User: The target is a gene transfer agent family protein from Paracoccaceae.

Target sequence: MAGAVDLVWPGGENAFRLGIGELQALQTATGMGPEHLLGLLQLGSWKVEQLEAILRNGLIGGGMEKAEATRLIRQTFSRGFGVALFKPACIQIMQAALYGPEDDPVGELSAVPETVPPDLNTDDGASAASTDLAP

Starting binder sequence: DMERFRAILEALKTGDPAEKRRLVRELHKVAVEAHDELMASEEKGSPEGKKRKSQYNQIMGTVMEFANTPDPSEEEIRLRKLLEELV

Here is the predicted structure of the unmutated complex.
Amino acid sequence: MAGAVDLVWPGGENAFRLGIGELQALQTATGMGPEHLLGLLQLGSWKVEQLEAILRNGLIGGGMEKAEATRLIRQTFSRGFGVALFKPACIQIMQAALYGPEDDPVGELSAVPETVPPDLNTDDGASAASTDLAP
Amino acid sequence: DMERFRAILEALKTGDPAEKRRLVRELHKVAVEAHDELMASEEKGSPEGKKRKSQYNQIMGTVMEFANTPDPSEEEIRLRKLLEELV
Repeated sequence: MAGAVDLVWPGGENAFRLGIGELQALQTATGMGPEHLLGLLQLGSWKVEQLEAILRNGLIGGGMEKAEATRLIRQTFSRGFGVALFKPACIQIMQAALYGPEDDPVGELSAVPETVPPDLNTDDGASAASTDLAP
Repeated sequence: DMERFRAILEALKTGDPAEKRRLVRELHKVAVEAHDELMASEEKGSPEGKKRKSQYNQIMGTVMEFANTPDPSEEEIRLRKLLEELV
């Protein structure tokens, strides 16, 4: 799947991907934009629920059923692992979503969330649609 | 099980890159199993148990870095050191 990364993490080995829908769910869950969240991870100012949200939404975007992802996250976080073990995978997931693992996803799906829908020509005057990210 | 950790340590010293990646994934499973066994035991709260939990967590963390890195030379060095300290 374009934009997915396969990672080994405390819960096993899984595909993770944050598409636009997953990024929006993540913003709702954490209350912050994706670049802000990545910065907190890199600075060590993260919260446990942020790690959980990144992993859960990444599993869903990587193809896992929502209920299965929720169970896997609950089970894995309950095993007594050091919570910081989850952070490196979260950083890699966020970096792949924001900067791509090399190639961005095929333009049909990714380009639509980054621009207005094709049938709303007057909105094409605005370059950003659902994300308000500054480089 | 120290025997499994020792066997993987010895094999890491001489394996080619593909074999090392297989060993690292095996090591992940072994470390997770050892961690679970410790957490289910009466010794988890003892000084020895706490040290062992820390060692397993460090091994698991380094294993994941190795597995997720295209060129894991530094990760291999750290992993061997951690295993040498464990066994």

Expert: Every structure and binding effect discussed here is predicted by computation rather than measured.

User: Is Met60→Phe, in the binder's helix 3, a predicted improvement or regression?

Expert: A large predicted regression. Both side chains lie against the target's Phe81 and Leu85, so the contacts alone don't explain it. A rigid ring may fit there less comfortably than flexible methionine.

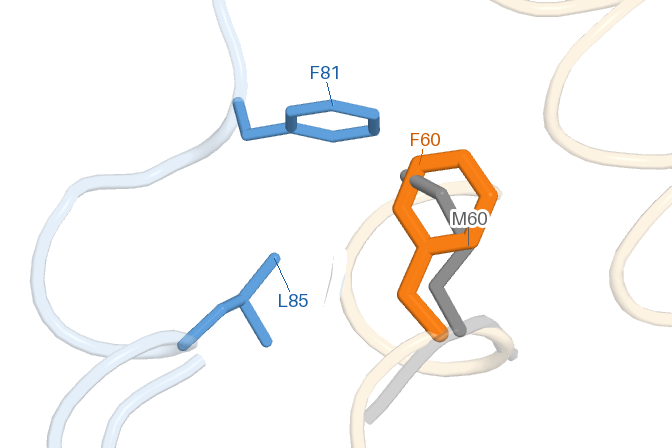
Met60→Phe beside the target's Phe81 and Leu85, with the old side chain gray, the new one orange and target residues blue. The close-ups each come from a single predicted structure, whose polar contacts are dashed; a bond that most other predictions lack is treated as absent in the text.

User: Would you expect Ala67→His, further along helix 3, to loosen the hold?

Expert: Yes, the predicted hold loosens. Histidine touches the target's Val8, as alanine does, and the binder's His35 gains a hydrogen bond to the target's Gly80 backbone. Neither accounts for the loss, though the ring may sit awkwardly.

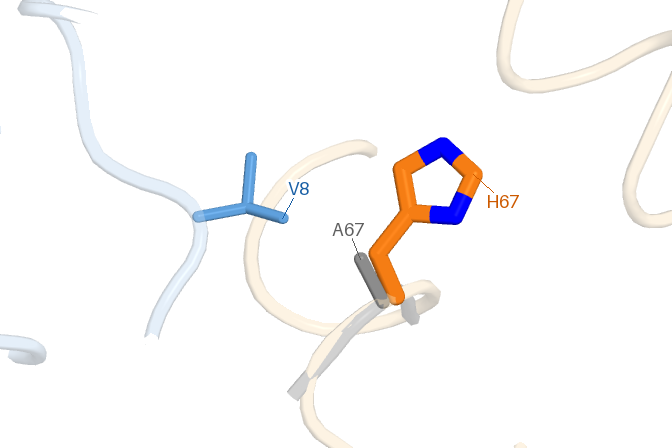
Ala67→His beside the target's Val8.

User: Do Arg25→Lys and His28→Tyr in helix 2, with Met64→Phe in helix 3, make a weaker binder in the model?

Expert: Yes, a much weaker one, with no reliable predicted placement. In the starting design, Arg25 forms a salt bridge with the target's Glu13, His28 touches its Val8 and hydrogen-bonds to its Trp9 backbone, and Met64 rests against its Val8, Trp9, Pro10 and Leu85. Larger rings could crowd this stretch, but no single swap can be blamed.

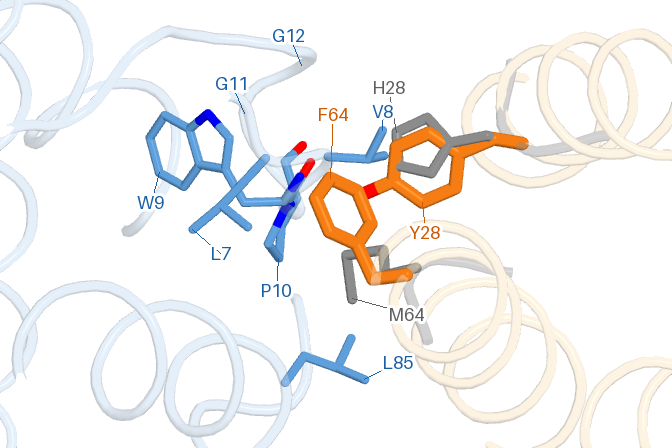
His28→Tyr and Met64→Phe overlaid on the earlier pose, near the target's Leu7 to Gly12 and Leu85.

User: What would you expect from Arg25→Ala with Met60→Arg?

Expert: Expect far weaker binding, again without a dependable pose. Alanine cannot form the salt bridge to the target's Glu13, and arginine brings charge to a spot facing its nonpolar Phe81 and Leu85. Either could be responsible.

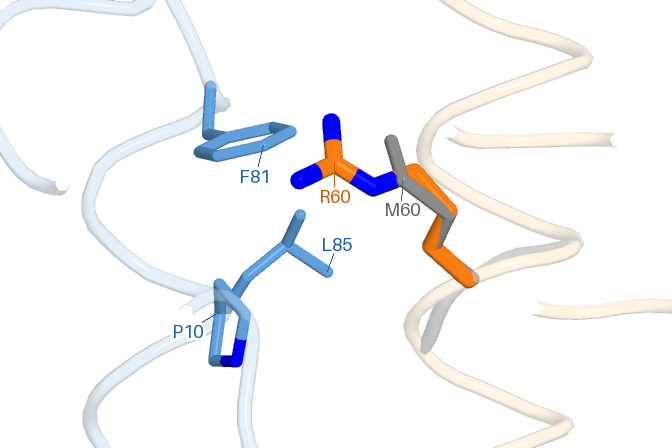
Met60→Arg overlaid on the earlier pose, near the target's Pro10, Phe81 and Leu85.

User: Could Met60→Leu cost the binder some predicted grip?

Expert: No, the predicted grip tightens greatly, and this becomes the working design. Leucine leaves the target's Leu85 but stays against its Phe81, which the binder's Val32 now touches too. The shorter side chain may let the helices settle around that ring.

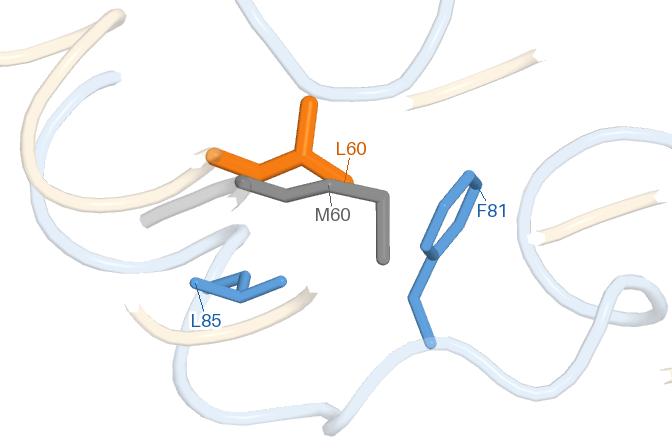
Met60→Leu beside the target's Phe81 and Leu85.

User: Is Lys29→Asp, in helix 2, tolerated without loss of predicted affinity?

Expert: Yes, predicted affinity is about unchanged. Neither residue keeps in touch with the target, which probably explains why reversing the charge matters so little. The working design retains Lys29.

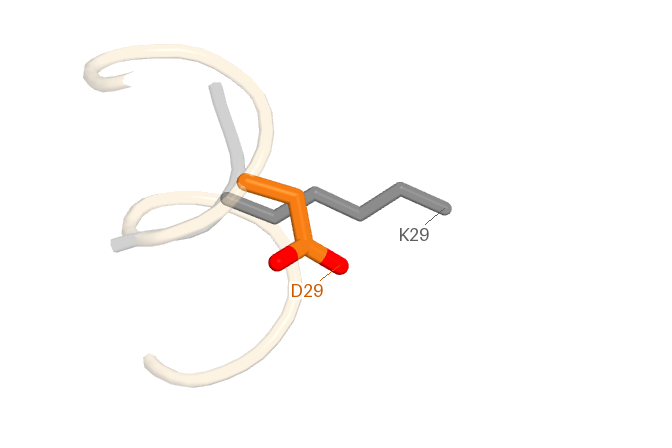
Lys29→Asp, with no target residue close enough to show.

User: Do His28→Thr and Asp36→Gln in helix 2, with Asn68→Met in helix 3, amount to a predicted improvement or regression?

Expert: A large predicted regression, with a shifted pose. Thr28 still touches the target's Val8 but lacks the hydrogen bond to its Trp9 backbone, and neutral Gln36 meets its Arg79 without the salt bridge. Asn68 touches the target's Leu7 and hydrogen-bonds to its Val8 and Gln92, whereas Met68 lies against its Pro88, Ile91 and Gln92.

The binder's Met64 also trades the target's Pro10 and Leu85 for Pro88, and the binder's Ala67 leaves the target's Val8. The lost polar links may together have held the pose in place.

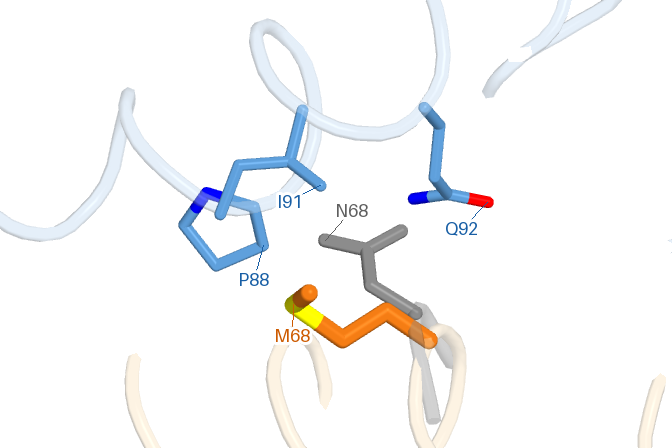
Asn68→Met near the target's Pro88, Ile91 and Gln92, with the old binder overlaid on the new pose.

User: Would you expect Lys53→Tyr in helix 3, with Lys81→Ala in helix 4, to loosen the hold?

Expert: No, the predicted hold tightens, and both swaps enter the working design. Lys53 hydrogen-bonds to the backbone of the target's Gly80, while Tyr53 reaches both Gly80 and Gly82. Glycines leave a loop's backbone accessible, which could suit tyrosine's hydroxyl. The binder's His35 also gains a hydrogen bond to the target's Arg79 backbone. Binder position 81 makes no lasting contact either way, so tyrosine seems the likelier cause, though it isn't tested alone.

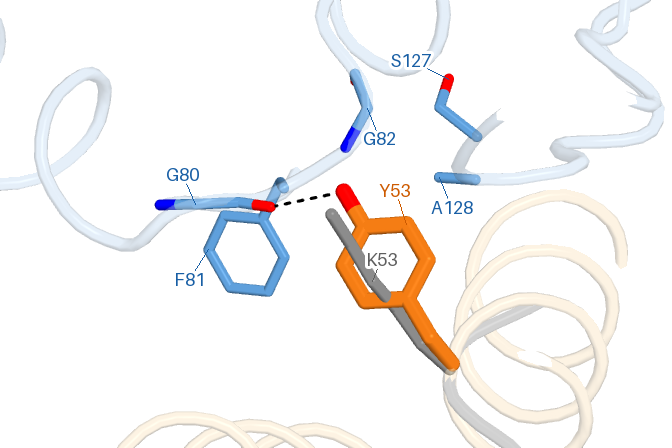
Lys53→Tyr near the target's Gly80, Phe81, Gly82, Ser127 and Ala128, with the old binder overlaid on the new pose.

User: Do Lys29→Asp and Ala31→Val in helix 2, with Leu60→Met, make a weaker binder in the model?

Expert: Not weaker; it is predicted to be stronger, and all three swaps carry forward. Leu60 touches only the target's Phe81, whereas Met60 spans its Pro10, Phe81 and Leu85. Binder positions 29 and 31 stay off the target, yet nearby contacts change: Arg25 reaches the target's Val8, Val32 meets its Arg79, and His28 hydrogen-bonds to its Pro10 backbone. Meanwhile, the binder's His28 and Met64 leave the target's Val8 and Leu85, respectively.

Since leucine fares better than methionine earlier, the preference at 60 may depend on its surroundings, or the other swaps may supply the gain.

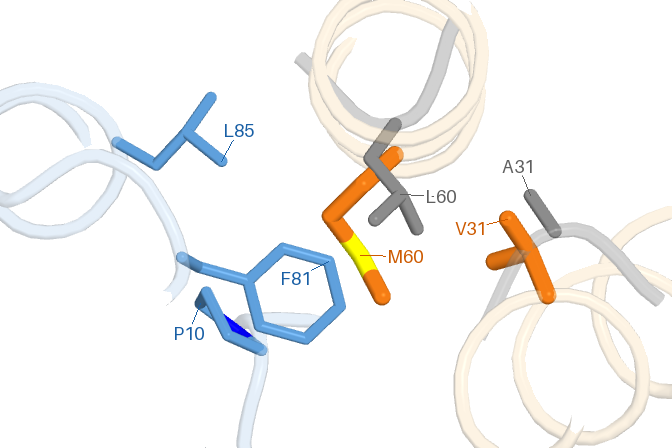
Leu60→Met and Ala31→Val, shown with the target's Pro10, Phe81 and Leu85.

User: What would you expect from Met64→Asp?

Expert: Expect much weaker binding, with no trustworthy pose. Methionine covers the target's Val8, Trp9 and Pro10. Aspartate is shorter and charged, and shedding its surrounding water against that nonpolar surface is probably costly.

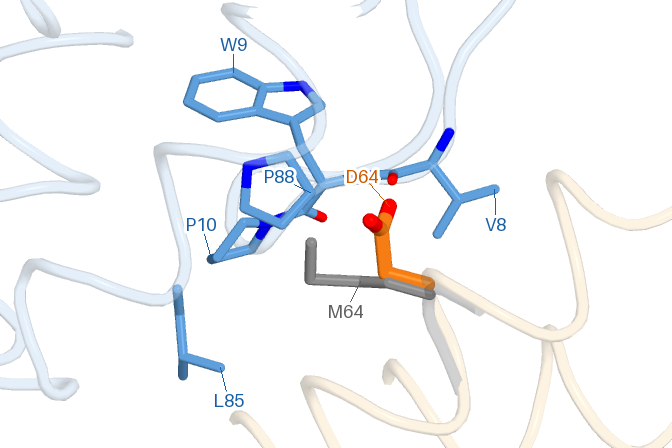
Met64→Asp overlaid on the earlier pose, near the target's Val8, Trp9, Pro10, Leu85 and Pro88.

User: Could His28→Trp with Ala67→Gly cost some predicted grip?

Expert: Yes, the predicted grip loosens and the pose moves. Tryptophan leans on the target's Pro10 without histidine's hydrogen bonds to the Trp9 and Pro10 backbone, and glycine only grazes the target's Val8. The binder's Arg25 also leaves that valine, and its Val32 and His35 stop resting against the target's Arg79, although its Met64 regains the target's Leu85. Lost hydrogen bonds and a helix made floppier by glycine could both contribute.

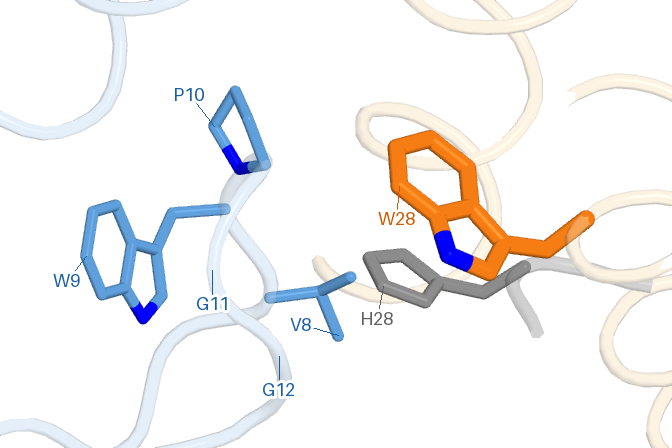
His28→Trp beside the target's Val8, Trp9, Pro10, Gly11 and Gly12.

User: Are Asp36→Trp, Met64→Val and Asn68→Ile tolerated together without loss of predicted affinity?

Expert: No, predicted affinity falls sharply, and the binder's placement is uncertain. Tryptophan cannot form a salt bridge with the target's Arg79, valine has less reach toward its Val8 to Pro10 stretch, and isoleucine's side chain cannot hydrogen-bond to its Val8 backbone. These possible costs can't be separated.

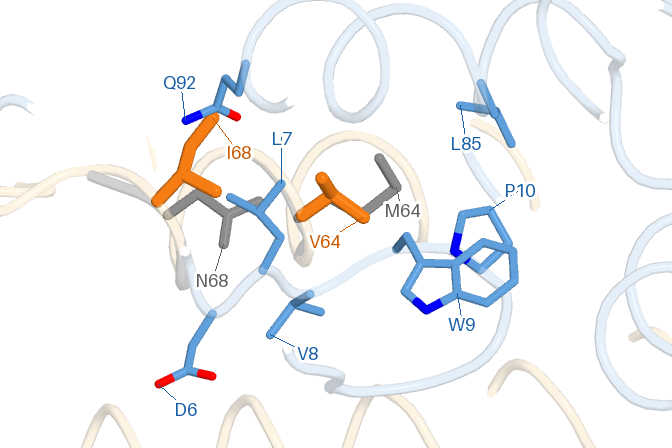
Met64→Val and Asn68→Ile overlaid on the earlier pose, near the target's Asp6 to Pro10, Leu85 and Gln92.

User: Is Met64→Leu with Ala67→Pro a predicted improvement or regression?

Expert: A large predicted regression. Leu64 keeps the target's Val8, Trp9 and Pro10 and adds its Leu85, and Pro67 still touches its Val8. However, the binder's unchanged Asn68 loses the target's Leu7 and Val8, hydrogen bond included. Proline may distort helix 3 and displace its neighbor, though leucine could share the blame.

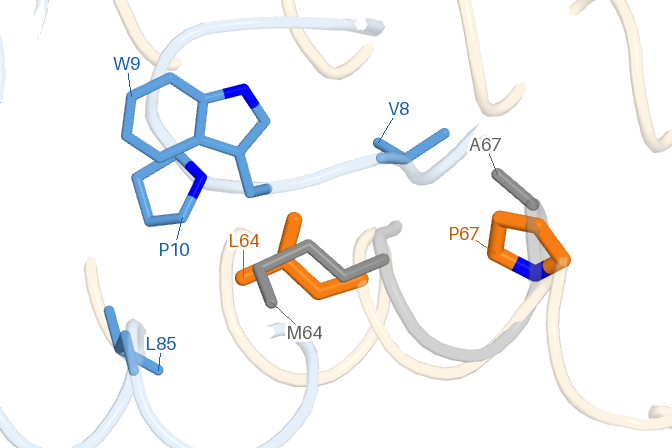
Met64→Leu and Ala67→Pro beside the target's Val8, Trp9, Pro10 and Leu85.

User: Would you expect Arg25→Lys and Asp36→Gly, with Gly61→Val in helix 3, to loosen the hold?

Expert: Yes, the predicted hold loosens. Lysine preserves the salt bridge to the target's Glu13 but leaves its Val8, while valine makes fuller contact with its Leu85 than glycine does. Gly36 gives up the salt bridge to the target's Arg79, and the binder's His35 stops resting against that arginine. Losses there may outweigh the added nonpolar contact, but no swap is isolated.

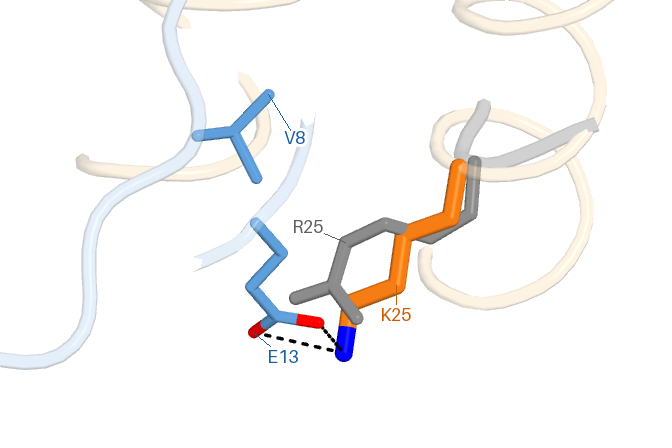
Arg25→Lys beside the target's Val8 and Glu13.

User: Does Ala67→Gln make a weaker binder in the model?

Expert: Not weaker, just about equivalent in the prediction, so Ala67 stays. Glutamine keeps the contact with the target's Val8. The binder's Arg25 leaves that valine, and its His28 touches the target's Pro10 instead of hydrogen-bonding to it. Size alone apparently isn't the limit at 67, where a flexible chain may fit more easily than histidine's ring.

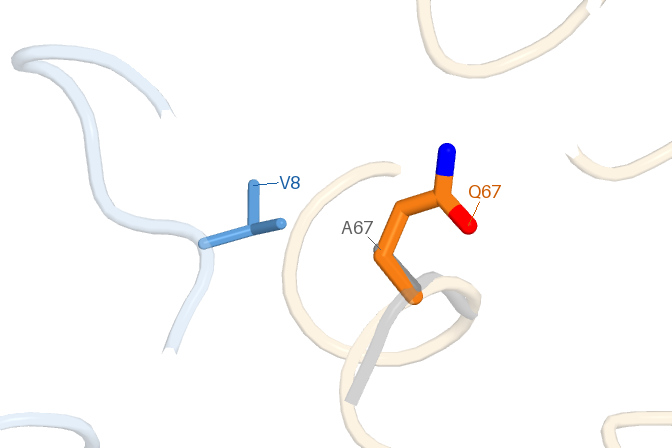
Ala67→Gln beside the target's Val8, with the old binder overlaid on the new pose.

User: What would you expect from Tyr56→Phe, in helix 3?

Expert: Expect roughly unchanged binding, so the working design keeps Tyr56. Either ring only brushes the target's Phe81, suggesting that the hydroxyl contributes little.

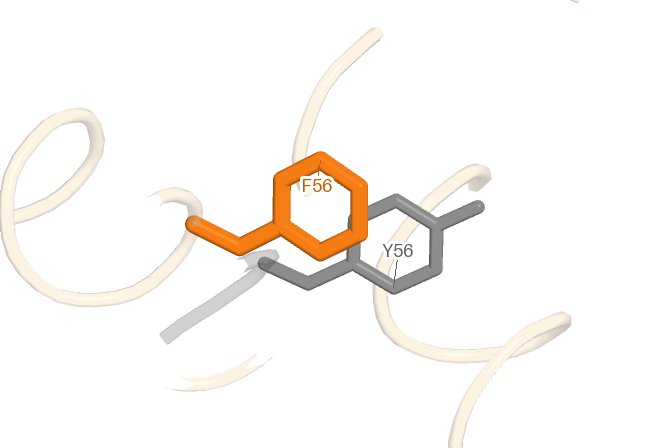
Tyr56→Phe, with no target residue close enough to show.

User: Could Met64→Gln, with Arg78→Gln in helix 4, cost some predicted grip?

Expert: No, the predicted grip stays about as before, and neither swap is kept. Gln64 leaves the target's Val8 but remains against its Trp9 and Pro10 and hydrogen-bonds to its Leu85 backbone. Binder position 78 has no stable contact either way. Unlike aspartate, glutamine is neutral and about as long as methionine, which may be why it serves.

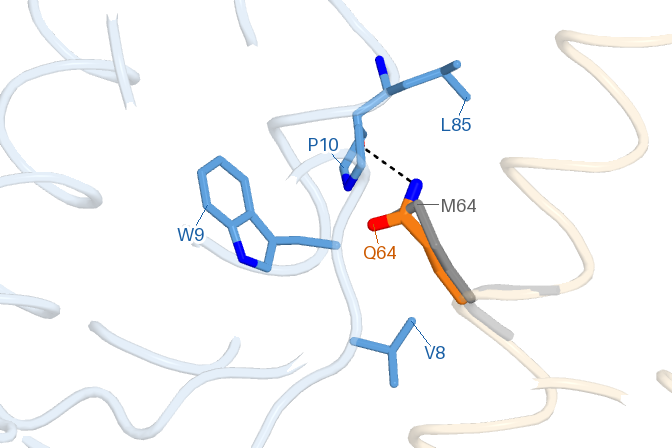
Met64→Gln beside the target's Val8, Trp9, Pro10 and Leu85.

User: Which design comes out best, and what does this target want?

Expert: The best carries Lys29→Asp, Ala31→Val, Lys53→Tyr and Lys81→Ala, with methionine restored at 60. It is predicted to bind far better than the start, through a confidently modelled interface.

Final binder sequence: DMERFRAILEALKTGDPAEKRRLVRELHDVVVEAHDELMASEEKGSPEGKKRYSQYNQIMGTVMEFANTPDPSEEEIRLRALLEELV

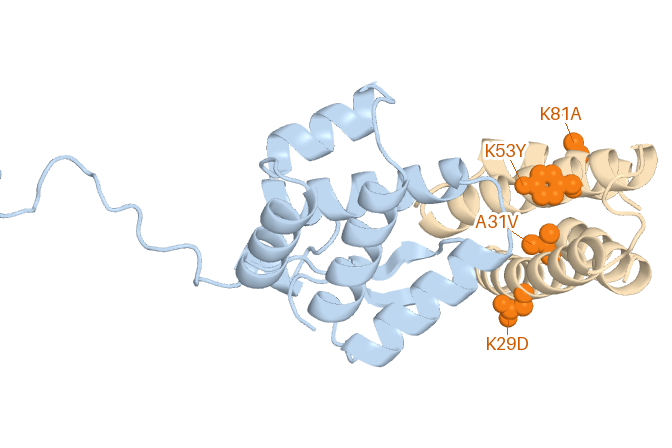
The final complex, with the target pale blue, the binder pale orange and side chains that differ from the start as orange spheres.

The predictions favor a nonpolar center flanked by hydrogen bonds and salt bridges. Binder position 60, facing the target's Phe81, suits leucine or methionine, depending perhaps on context. Position 64, over the target's Trp9 and Pro10, suits a long, neutral, flexible chain such as methionine or glutamine. Position 67, against the target's Val8, accepts alanine or glutamine.

Around these, the favored design has His28 and Asn68 hydrogen-bonding to the backbone of the target's Val8 to Pro10 stretch. Its His35, Tyr53 and Asn57 do likewise along the target's Arg79 to Gly82, with its Val32 nestled alongside. The binder's Arg25 and Asp36 supply opposite charges to the target's Glu13 and Arg79. Support for these outer positions comes from modelled contacts and combined swaps, so their individual worth is less certain.

The predictions argue against phenylalanine at 60, aspartate at 64 and histidine at 67. More tentatively, they disfavor charge at 60, proline at 67, and giving up the polar links at 28, 36 and 68.